# Minibinder substitutions against a CheY-like chemotaxis protein

The target is a CheY-like chemotaxis protein from Rhodobacterales.

Target sequence: MTHPDAYPIQNLMLIDDNSFDQMIYQRISQKSGMVGNLMQFTDATKALEHLADTGKVRPDLILLDINMPIMDGFEFLEAVTEKFGADMCPIVVMLTTSLNPKDELRAKGFSVVEDFLNKPLTKAHLEKLSELVNGHKKQVPFNDTAKAQTEQVVSK

Starting binder sequence: SRGVRLLARALQEYAGVEKDDALFLARIMKALGPNHPNAYEDLKRGIKAFKPDVSEAAVRKLFSLYREYFN

The two are predicted to dock like this:
């Protein structure tokens, strides 16, 4: 039996105020074997603080709910894009219960948003997301912001 | 807990959720309690995460059992 040295999704961030959904996401992620490090936030402002901290691990992908108190998913997208610029933001996939077509249209207006998925998170979703993450790396390998830090840590 | 075991067996029987997942889900549902906000939708999404094809009738039956075992 072998363990992969790298996971298909090495660092996954989940932003969703629903504590039940967060526990289910943790279970699905663990059982899939596809996620290396899971970062969970029930408060989008705390997720934004994490992303702003250069000492913290950056996610390969953010799963983002829309309907949250204090800072909703769209407010988060506006804030992260303003703070970092689209080129420095991790890719985002919406994961939400919203059936409002205006929500999907609005989300797709943000260049960092790559897809719009309905809850619940499933293993099939993680398989699709790993393909998205790996396809993005092949097409856009020029994002070097974490390169030096990652290379030294991984090689040691 | 007896309620957790009863709900886990029901999840297996009515939705086909595997035993370890059923126990996991039943423990969370016990911790939240059957009267928590969005209890029905949480149970429904939880079951669908493991069994996307679960019927609405099975979900309704499981929710009634959830309330029975923990109220």
């Amino acid at each position: 039996m072998t363990h992969p040295d790298a996971y298909p999704i090495q660092n996954l961030m989940l932003i969703d105020d629903n504590s039940f959904d967060q526990m289910i996401y943790q279970r699905i992620s663990q059982k899939s074997g596809m996620v290396g490090n899971l970062m969970q936030f029930t408060d989008a402002t705390k997720a934004l603080e994490h992303l702003a901290d250069t000492g913290k691990v950056r996610p390969d992908l953010i799963l983002l709910d829309i309907n949250m108190p204090i800072m909703d998913g769209f407010e988060f997208l506006e804030a992260v894009t303003e703070k970092f610029g689209a080129d420095m933001c991790p890719i985002v996939v919406m994961l939400t219960t919203s059936l409002n077509p205006k929500d999907e249209l609005r989300a797709k207006g943000f260049s960092v948003v790559e897809d719009f998925l309905n809850k619940p998170l499933t293993k099939a979703h993680l398989e699709k997301l790993s393909e998205l993450v790996n396809g993005h790396k092949k097409q856009v390998p020029f994002n070097d912001t974490a390169k030096a830090q990652t290379e030294q840590v991984v090689s040691k | 807990s007896r309620g957790v075991r009863l709900l886990a067996r029901a999840l297996q029987e009515y939705a086909g959720v595997e035993k370890d997942d059923a126990l996991f889900l039943a423990r969370i549902m016990k911790a939240l309690g059957p009267n928590h906000p969005n209890a029905y939708e949480d149970l429904k999404r939880g079951i669908k995460a493991f069994k996307p094809d679960v019927s609405e009738a099975a979900v309704r039956k499981l929710f009634s059992l959830y309330r029975e075992y923990f109220n």

All structures and binding outcomes here are computational predictions, and none has been measured.

## Phe24Met

Each candidate is compared with its parent, the best design so far, which at first is the starting binder. In the binder's helix 2, Phe24 rests against target Ile24 and Arg27. Can methionine, also hydrophobic, do the same job?

Result: Phe24Met is expected to give a much weaker binder, so the parent stays. The candidate cannot be placed reliably on the target, leaving its contacts unknown. A flexible chain may be a poor substitute for a broad, rigid ring.

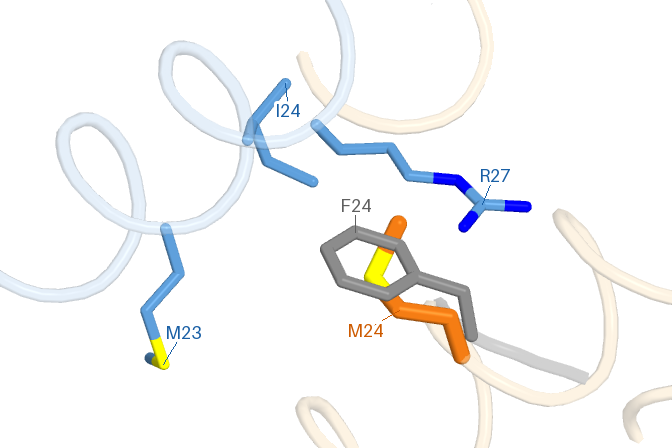
Phe24Met near target Met23, Ile24 and Arg27, with the old side chain in gray, the new one in orange and target residues in blue. In every panel, a dashed line is a polar contact in that particular model; the discussion ignores those that don't recur across predictions.

## Phe24Glu

The binder's Phe24 touches target Ile24 and the positively charged Arg27. What happens when Phe24Glu offers that arginine an opposite charge?

Result: The modelled interface deteriorates sharply, and phenylalanine is kept. Glutamate still touches Arg27, but it forms no salt bridge and loses Ile24. This site probably rewards nonpolar coverage more than charge.

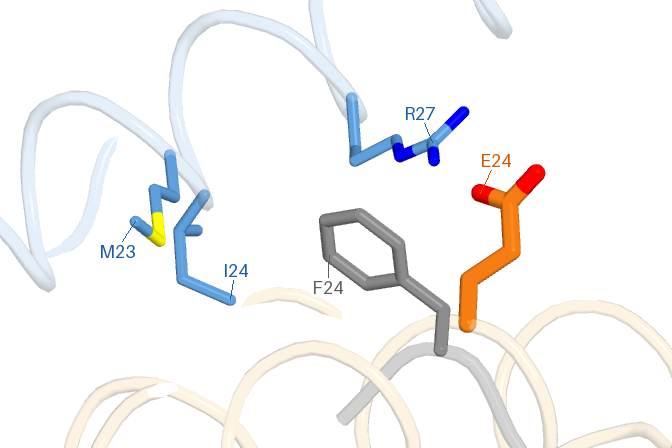
Phe24Glu with target Met23, Ile24 and Arg27.

## Asp21Gln

Also in helix 2, the binder's Asp21 forms salt bridges with target Arg27 and Lys31 and lies against that lysine. Is the neutral amide of Asp21Gln enough here?

Result: The substitution is predicted to be severely damaging and is dropped. Glutamine hydrogen-bonds to Arg27, but the salt bridges and the Lys31 contact disappear. These neighboring positive groups appear to need a negative partner.

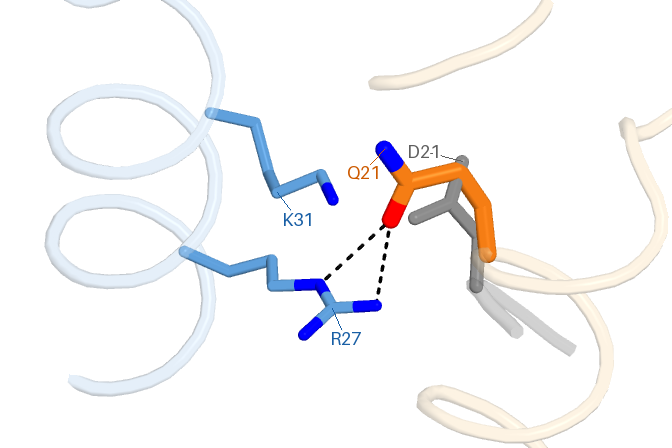
Asp21Gln beside target Arg27 and Lys31.

## Arg45Glu

In helix 3, the binder's Arg45 makes a salt bridge with the target's own Asp21 and leans against target Lys119. With both charges nearby, how does the reversal Arg45Glu fare?

Result: It is predicted to destabilize the complex greatly, so arginine stays. Glutamate only grazes target Phe20, Lys119 and Pro120. The lost salt bridge is a likely cause, perhaps compounded by repulsion from target Asp21.

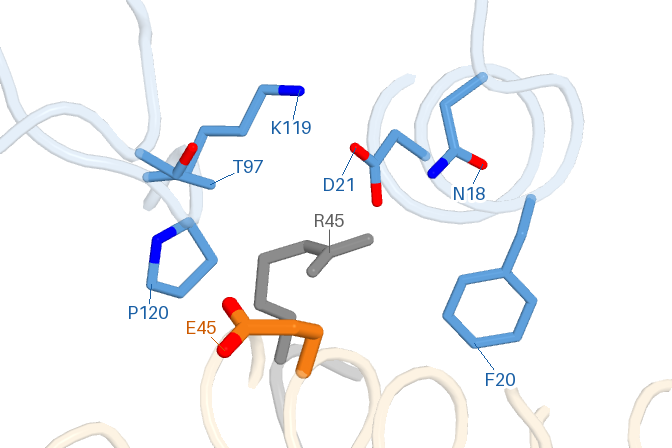
Arg45Glu among target Asn18, Phe20, Asp21, Thr97, Lys119 and Pro120.

## Phe24Gln

Glutamine has roughly the shape of glutamate without the charge. Can Phe24Gln fill the place of the binder's ring against target Ile24 and Arg27?

Result: This candidate is expected to be a far weaker binder and is set aside. Its placement is too uncertain to read contacts from. Since hydrophobic, acidic and neutral polar replacements all fare badly, the size and flatness of the ring seem to matter.

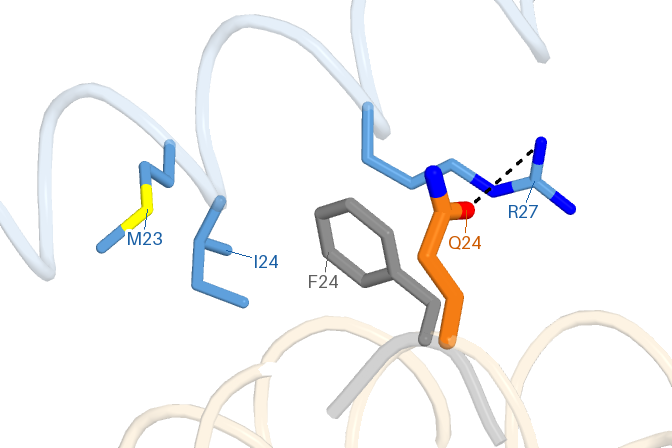
Phe24Gln next to target Met23, Ile24 and Arg27.

## Arg45Lys

The binder's Arg45 pairs with target Asp21 and touches target Lys119. Arg45Lys preserves the positive charge, so are the two side chains interchangeable?

Result: The modelled interface deteriorates greatly, and the parent is unchanged. Lysine keeps the salt bridge and touches target Phe20, but no longer meets Lys119. Charge alone appears insufficient, and arginine's longer reach and flat guanidinium group may provide a fit that neither lysine nor glutamate can.

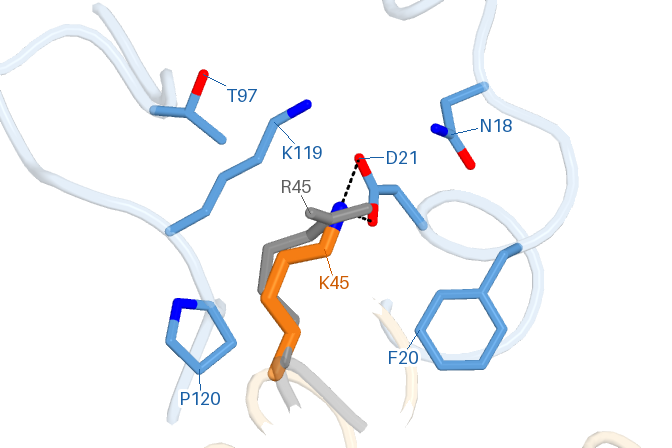
Arg45Lys with target Asn18, Phe20, Asp21, Thr97, Lys119 and Pro120.

## Ile28Gln

The binder's Ile28, in helix 2, sits against target Phe20 and Met23. What does Ile28Gln do by bringing a polar side chain to this nonpolar patch?

Result: The substitution is predicted to be advantageous, and this candidate becomes the parent. Gln28 keeps the Phe20 contact and gives up Met23. Elsewhere, binder Phe24 now reaches Met23, and binder Arg45 reaches target Pro120. Removing the branch next to the backbone may let these neighbors settle more closely.

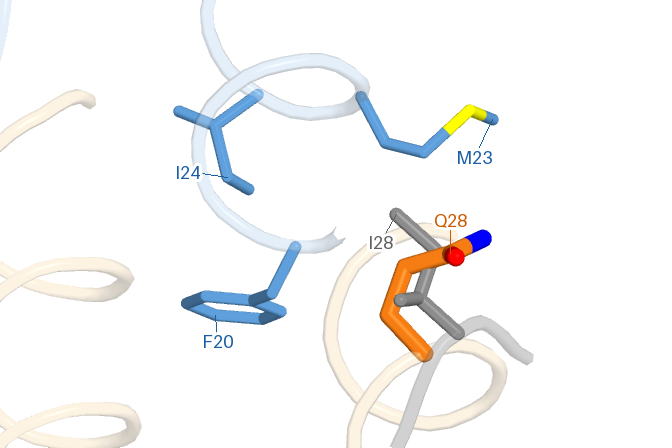
Ile28Gln beside target Phe20, Met23 and Ile24.

## Lys51Val

The binder's Lys51 lies in a loop and has no lasting contact with the target. Does it matter if Lys51Val shortens it and removes its charge?

Result: The modelled interface is essentially unchanged, and the parent keeps lysine. Valine also makes no steady contact, which probably explains the indifference.

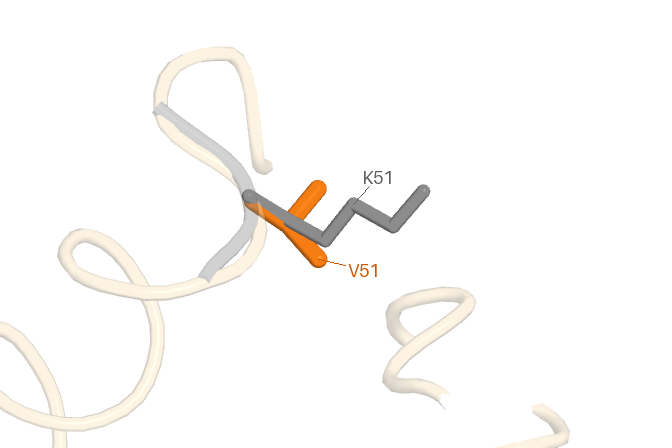
Lys51Val, with no target residue close enough to draw.

## Asp42Leu

In the parent, Asp42 of binder helix 3 touches target Phe20. In the starting design it also hydrogen-bonds to target Asn18 and sits near the like charge of target Asp21. How does the nonpolar side chain of Asp42Leu suit this spot?

Result: The candidate is expected to be a stronger binder and becomes the parent, carrying Gln28 with it. Leu42 lies against Phe20, although binder Leu32 loses its contact with that ring. Leucine is plausibly a better partner for an aromatic surface, and it takes a negative charge away from the vicinity of target Asp21.

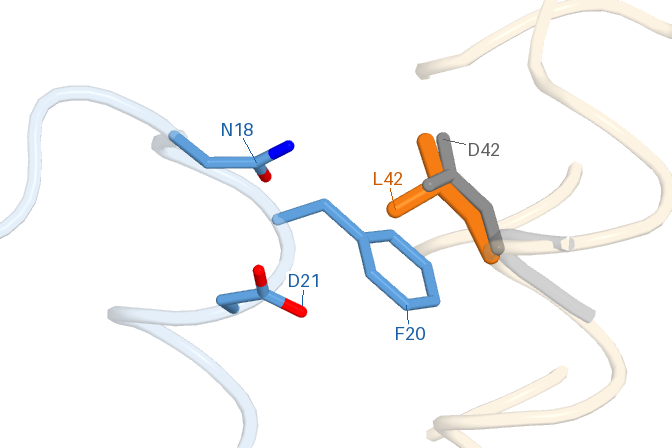
Asp42Leu near target Asn18, Phe20 and Asp21.

## Asn38Asp

Asn38, in a binder loop, makes no persistent contact with the target. What follows when Asn38Asp adds a negative charge while keeping nearly the same shape?

Result: The substitution is predicted to be tolerated, with no clear gain, and is not carried forward. Aspartate likewise finds no steady partner, so its charge probably lies too far from the target to count.

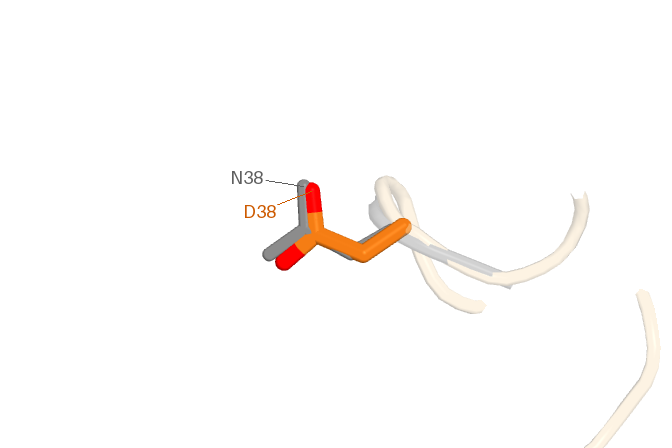
Asn38Asp, with no target residue within drawing distance.

## Gly46Leu

Gly46, in binder helix 3, only brushes target Phe20 and Ile24. What happens when Gly46Leu extends a hydrophobic side chain toward them?

Result: The substitution is predicted to destabilize the complex severely, so glycine stays. Leucine does contact Phe20 and Ile24, but binder Phe24 loses target Met23 and Ile24, and binder Leu25 loses Phe20. The added bulk seems to wedge the surfaces apart. A new local contact can cost more than it brings.

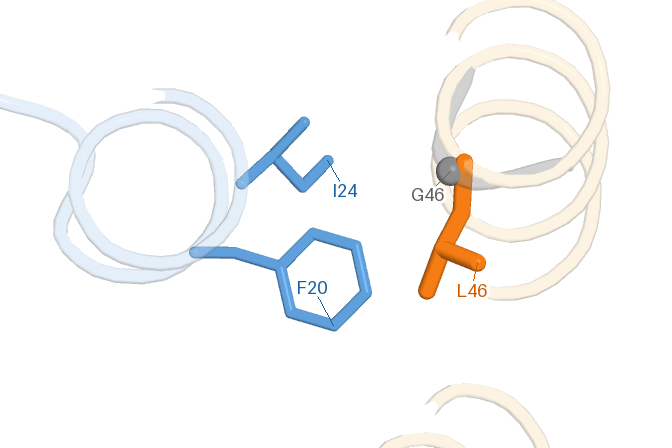
Gly46Leu facing target Phe20 and Ile24.

## Lys51Val with Leu42 present

The parent now carries Leu42, and its loop residue Lys51 still has no steady partner on the target. Does Lys51Val behave differently in this setting?

Result: Predicted binding again stays about level, and the parent is retained. Valine remains out of regular contact, which supports the view that this position contributes little to the interface.

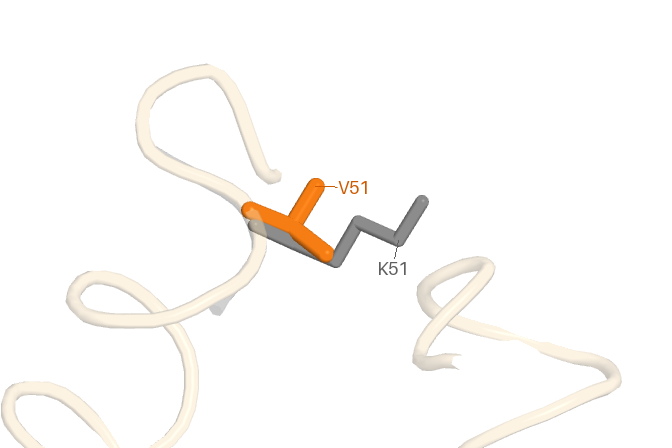
Lys51Val, with no target residue near enough to show.

## Lys48Arg

The binder's Lys48, in helix 3, rests on target Pro120. Does the choice of basic side chain matter here, when Lys48Arg swaps one for the other?

Result: The modelled interface holds about steady, so lysine is kept. Arginine makes the same Pro120 contact. Proline offers no charge to pair with, and the hydrocarbon stretch of either side chain probably serves equally well.

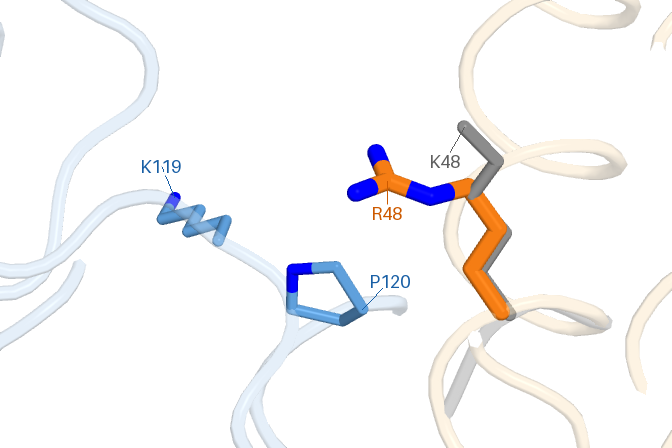
Lys48Arg beside target Lys119 and Pro120.

## Leu43Ala

Leu43 belongs to binder helix 3 but has no sustained contact with the target. Can trimming it through Leu43Ala affect the interface?

Result: The modelled interface improves, and this candidate becomes the parent. Ala43 makes no steady target contact either, but other binder residues shift. Gln28 and Phe50 gain target Ile24, and Leu32 regains target Phe20 while Leu25 loses it. Direct contacts at position 43 do not explain the gain, though a smaller side chain may let the helices settle differently.

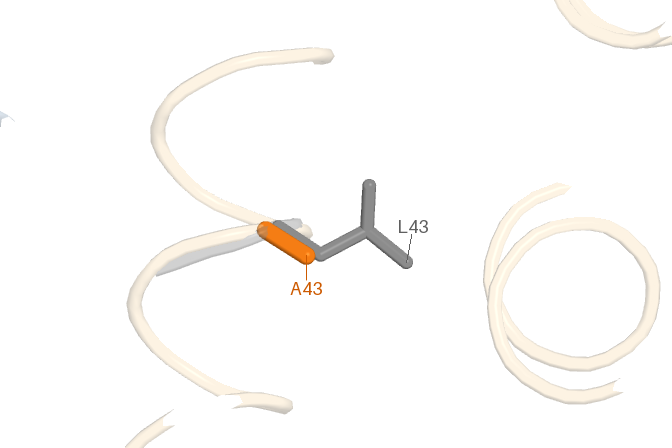
Leu43Ala, with no target residue close enough to appear.

## Asp21Ala

The binder's Asp21 still forms salt bridges with target Arg27 and Lys31. With Gln28, Leu42 and Ala43 in place, what does Asp21Ala do by cutting it back to a methyl group?

Result: A much weaker binder is expected, and aspartate stays. No dependable arrangement of the complex emerges, so new contacts cannot be described. Alanine and glutamine both remove the negative charge, making its loss the likely shared cause.

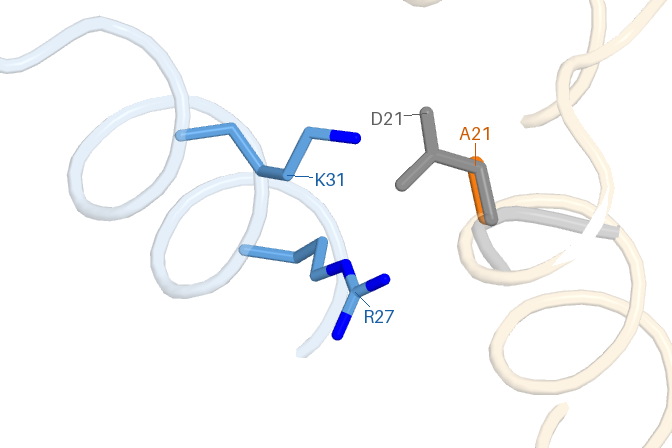
Asp21Ala, overlaid on the parent's pose, with target Arg27 and Lys31.

## Leu42Phe

The binder's Leu42 lies against target Phe20. How does the larger, aromatic side chain of Leu42Phe compare?

Result: It is predicted to be tolerated without clear benefit, and leucine is retained. Phenylalanine touches Phe20 and also target Asn18. Either hydrophobic side chain seems to cover the ring adequately, with the extra reach adding little.

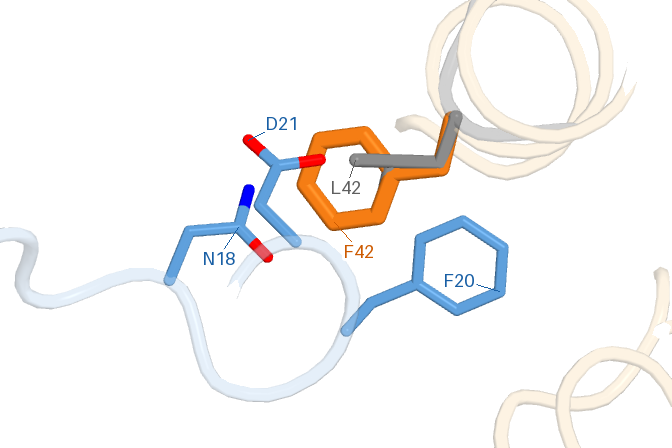
Leu42Phe near target Asn18, Phe20 and Asp21.

## The design with Ile28Gln, Asp42Leu and Leu43Ala

The best design overall carries Ile28Gln, Asp42Leu and Leu43Ala. It is expected to be a far stronger binder than the starting design, and its interface is modelled with confidence.

Its sequence: SRGVRLLARALQEYAGVEKDDALFLARQMKALGPNHPNAYELAKRGIKAFKPDVSEAAVRKLFSLYREYFN

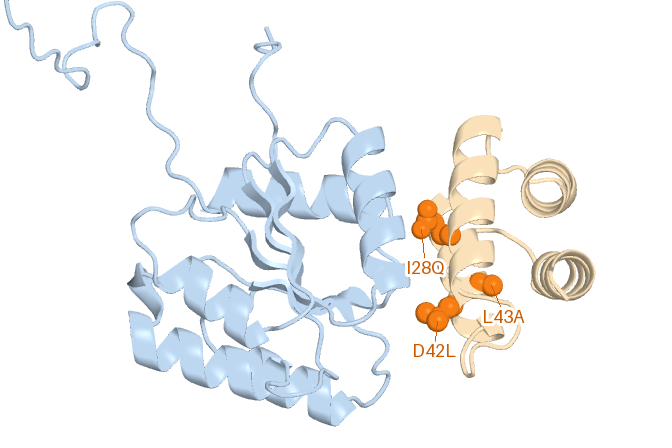
The whole complex, with the target in pale blue, the binder in pale orange and the side chains that differ from the start as orange spheres.

## What does this target want from a binder?

The predictions favor a binder whose helices 2 and 3 cover the target's nonpolar patch of Phe20, Met23, Ile24, Ile28 and Pro120 while matching the charges beside it.

Three binder side chains appear to carry the interface. Position 24 favors phenylalanine, spread across target Met23, Ile24 and Arg27. Position 21 favors the negative charge of aspartate, facing target Arg27 and Lys31. Position 45 favors arginine, which pairs with target Asp21 and lies along target Thr97, Lys119 and Pro120 despite that lysine's like charge.

Around target Phe20, the models prefer a hydrophobic residue at binder position 42, either leucine or phenylalanine, and glutamine over isoleucine at 28. They also favor small residues in helix 3, with glycine at 46 and, apparently indirectly, alanine at 43. Binder Met29, Leu32, Ala49 and Phe50 add nonpolar contacts, and the backbone of binder Asp20 hydrogen-bonds to target Arg27, though no candidate tests their importance. The substitutions tried at binder positions 38, 48 and 51 make little difference.

In the binder, the predictions argue against trading the ring at 24 for a flexible chain, neutralizing the acid at 21, replacing Arg45 even with lysine, and adding bulk at 46.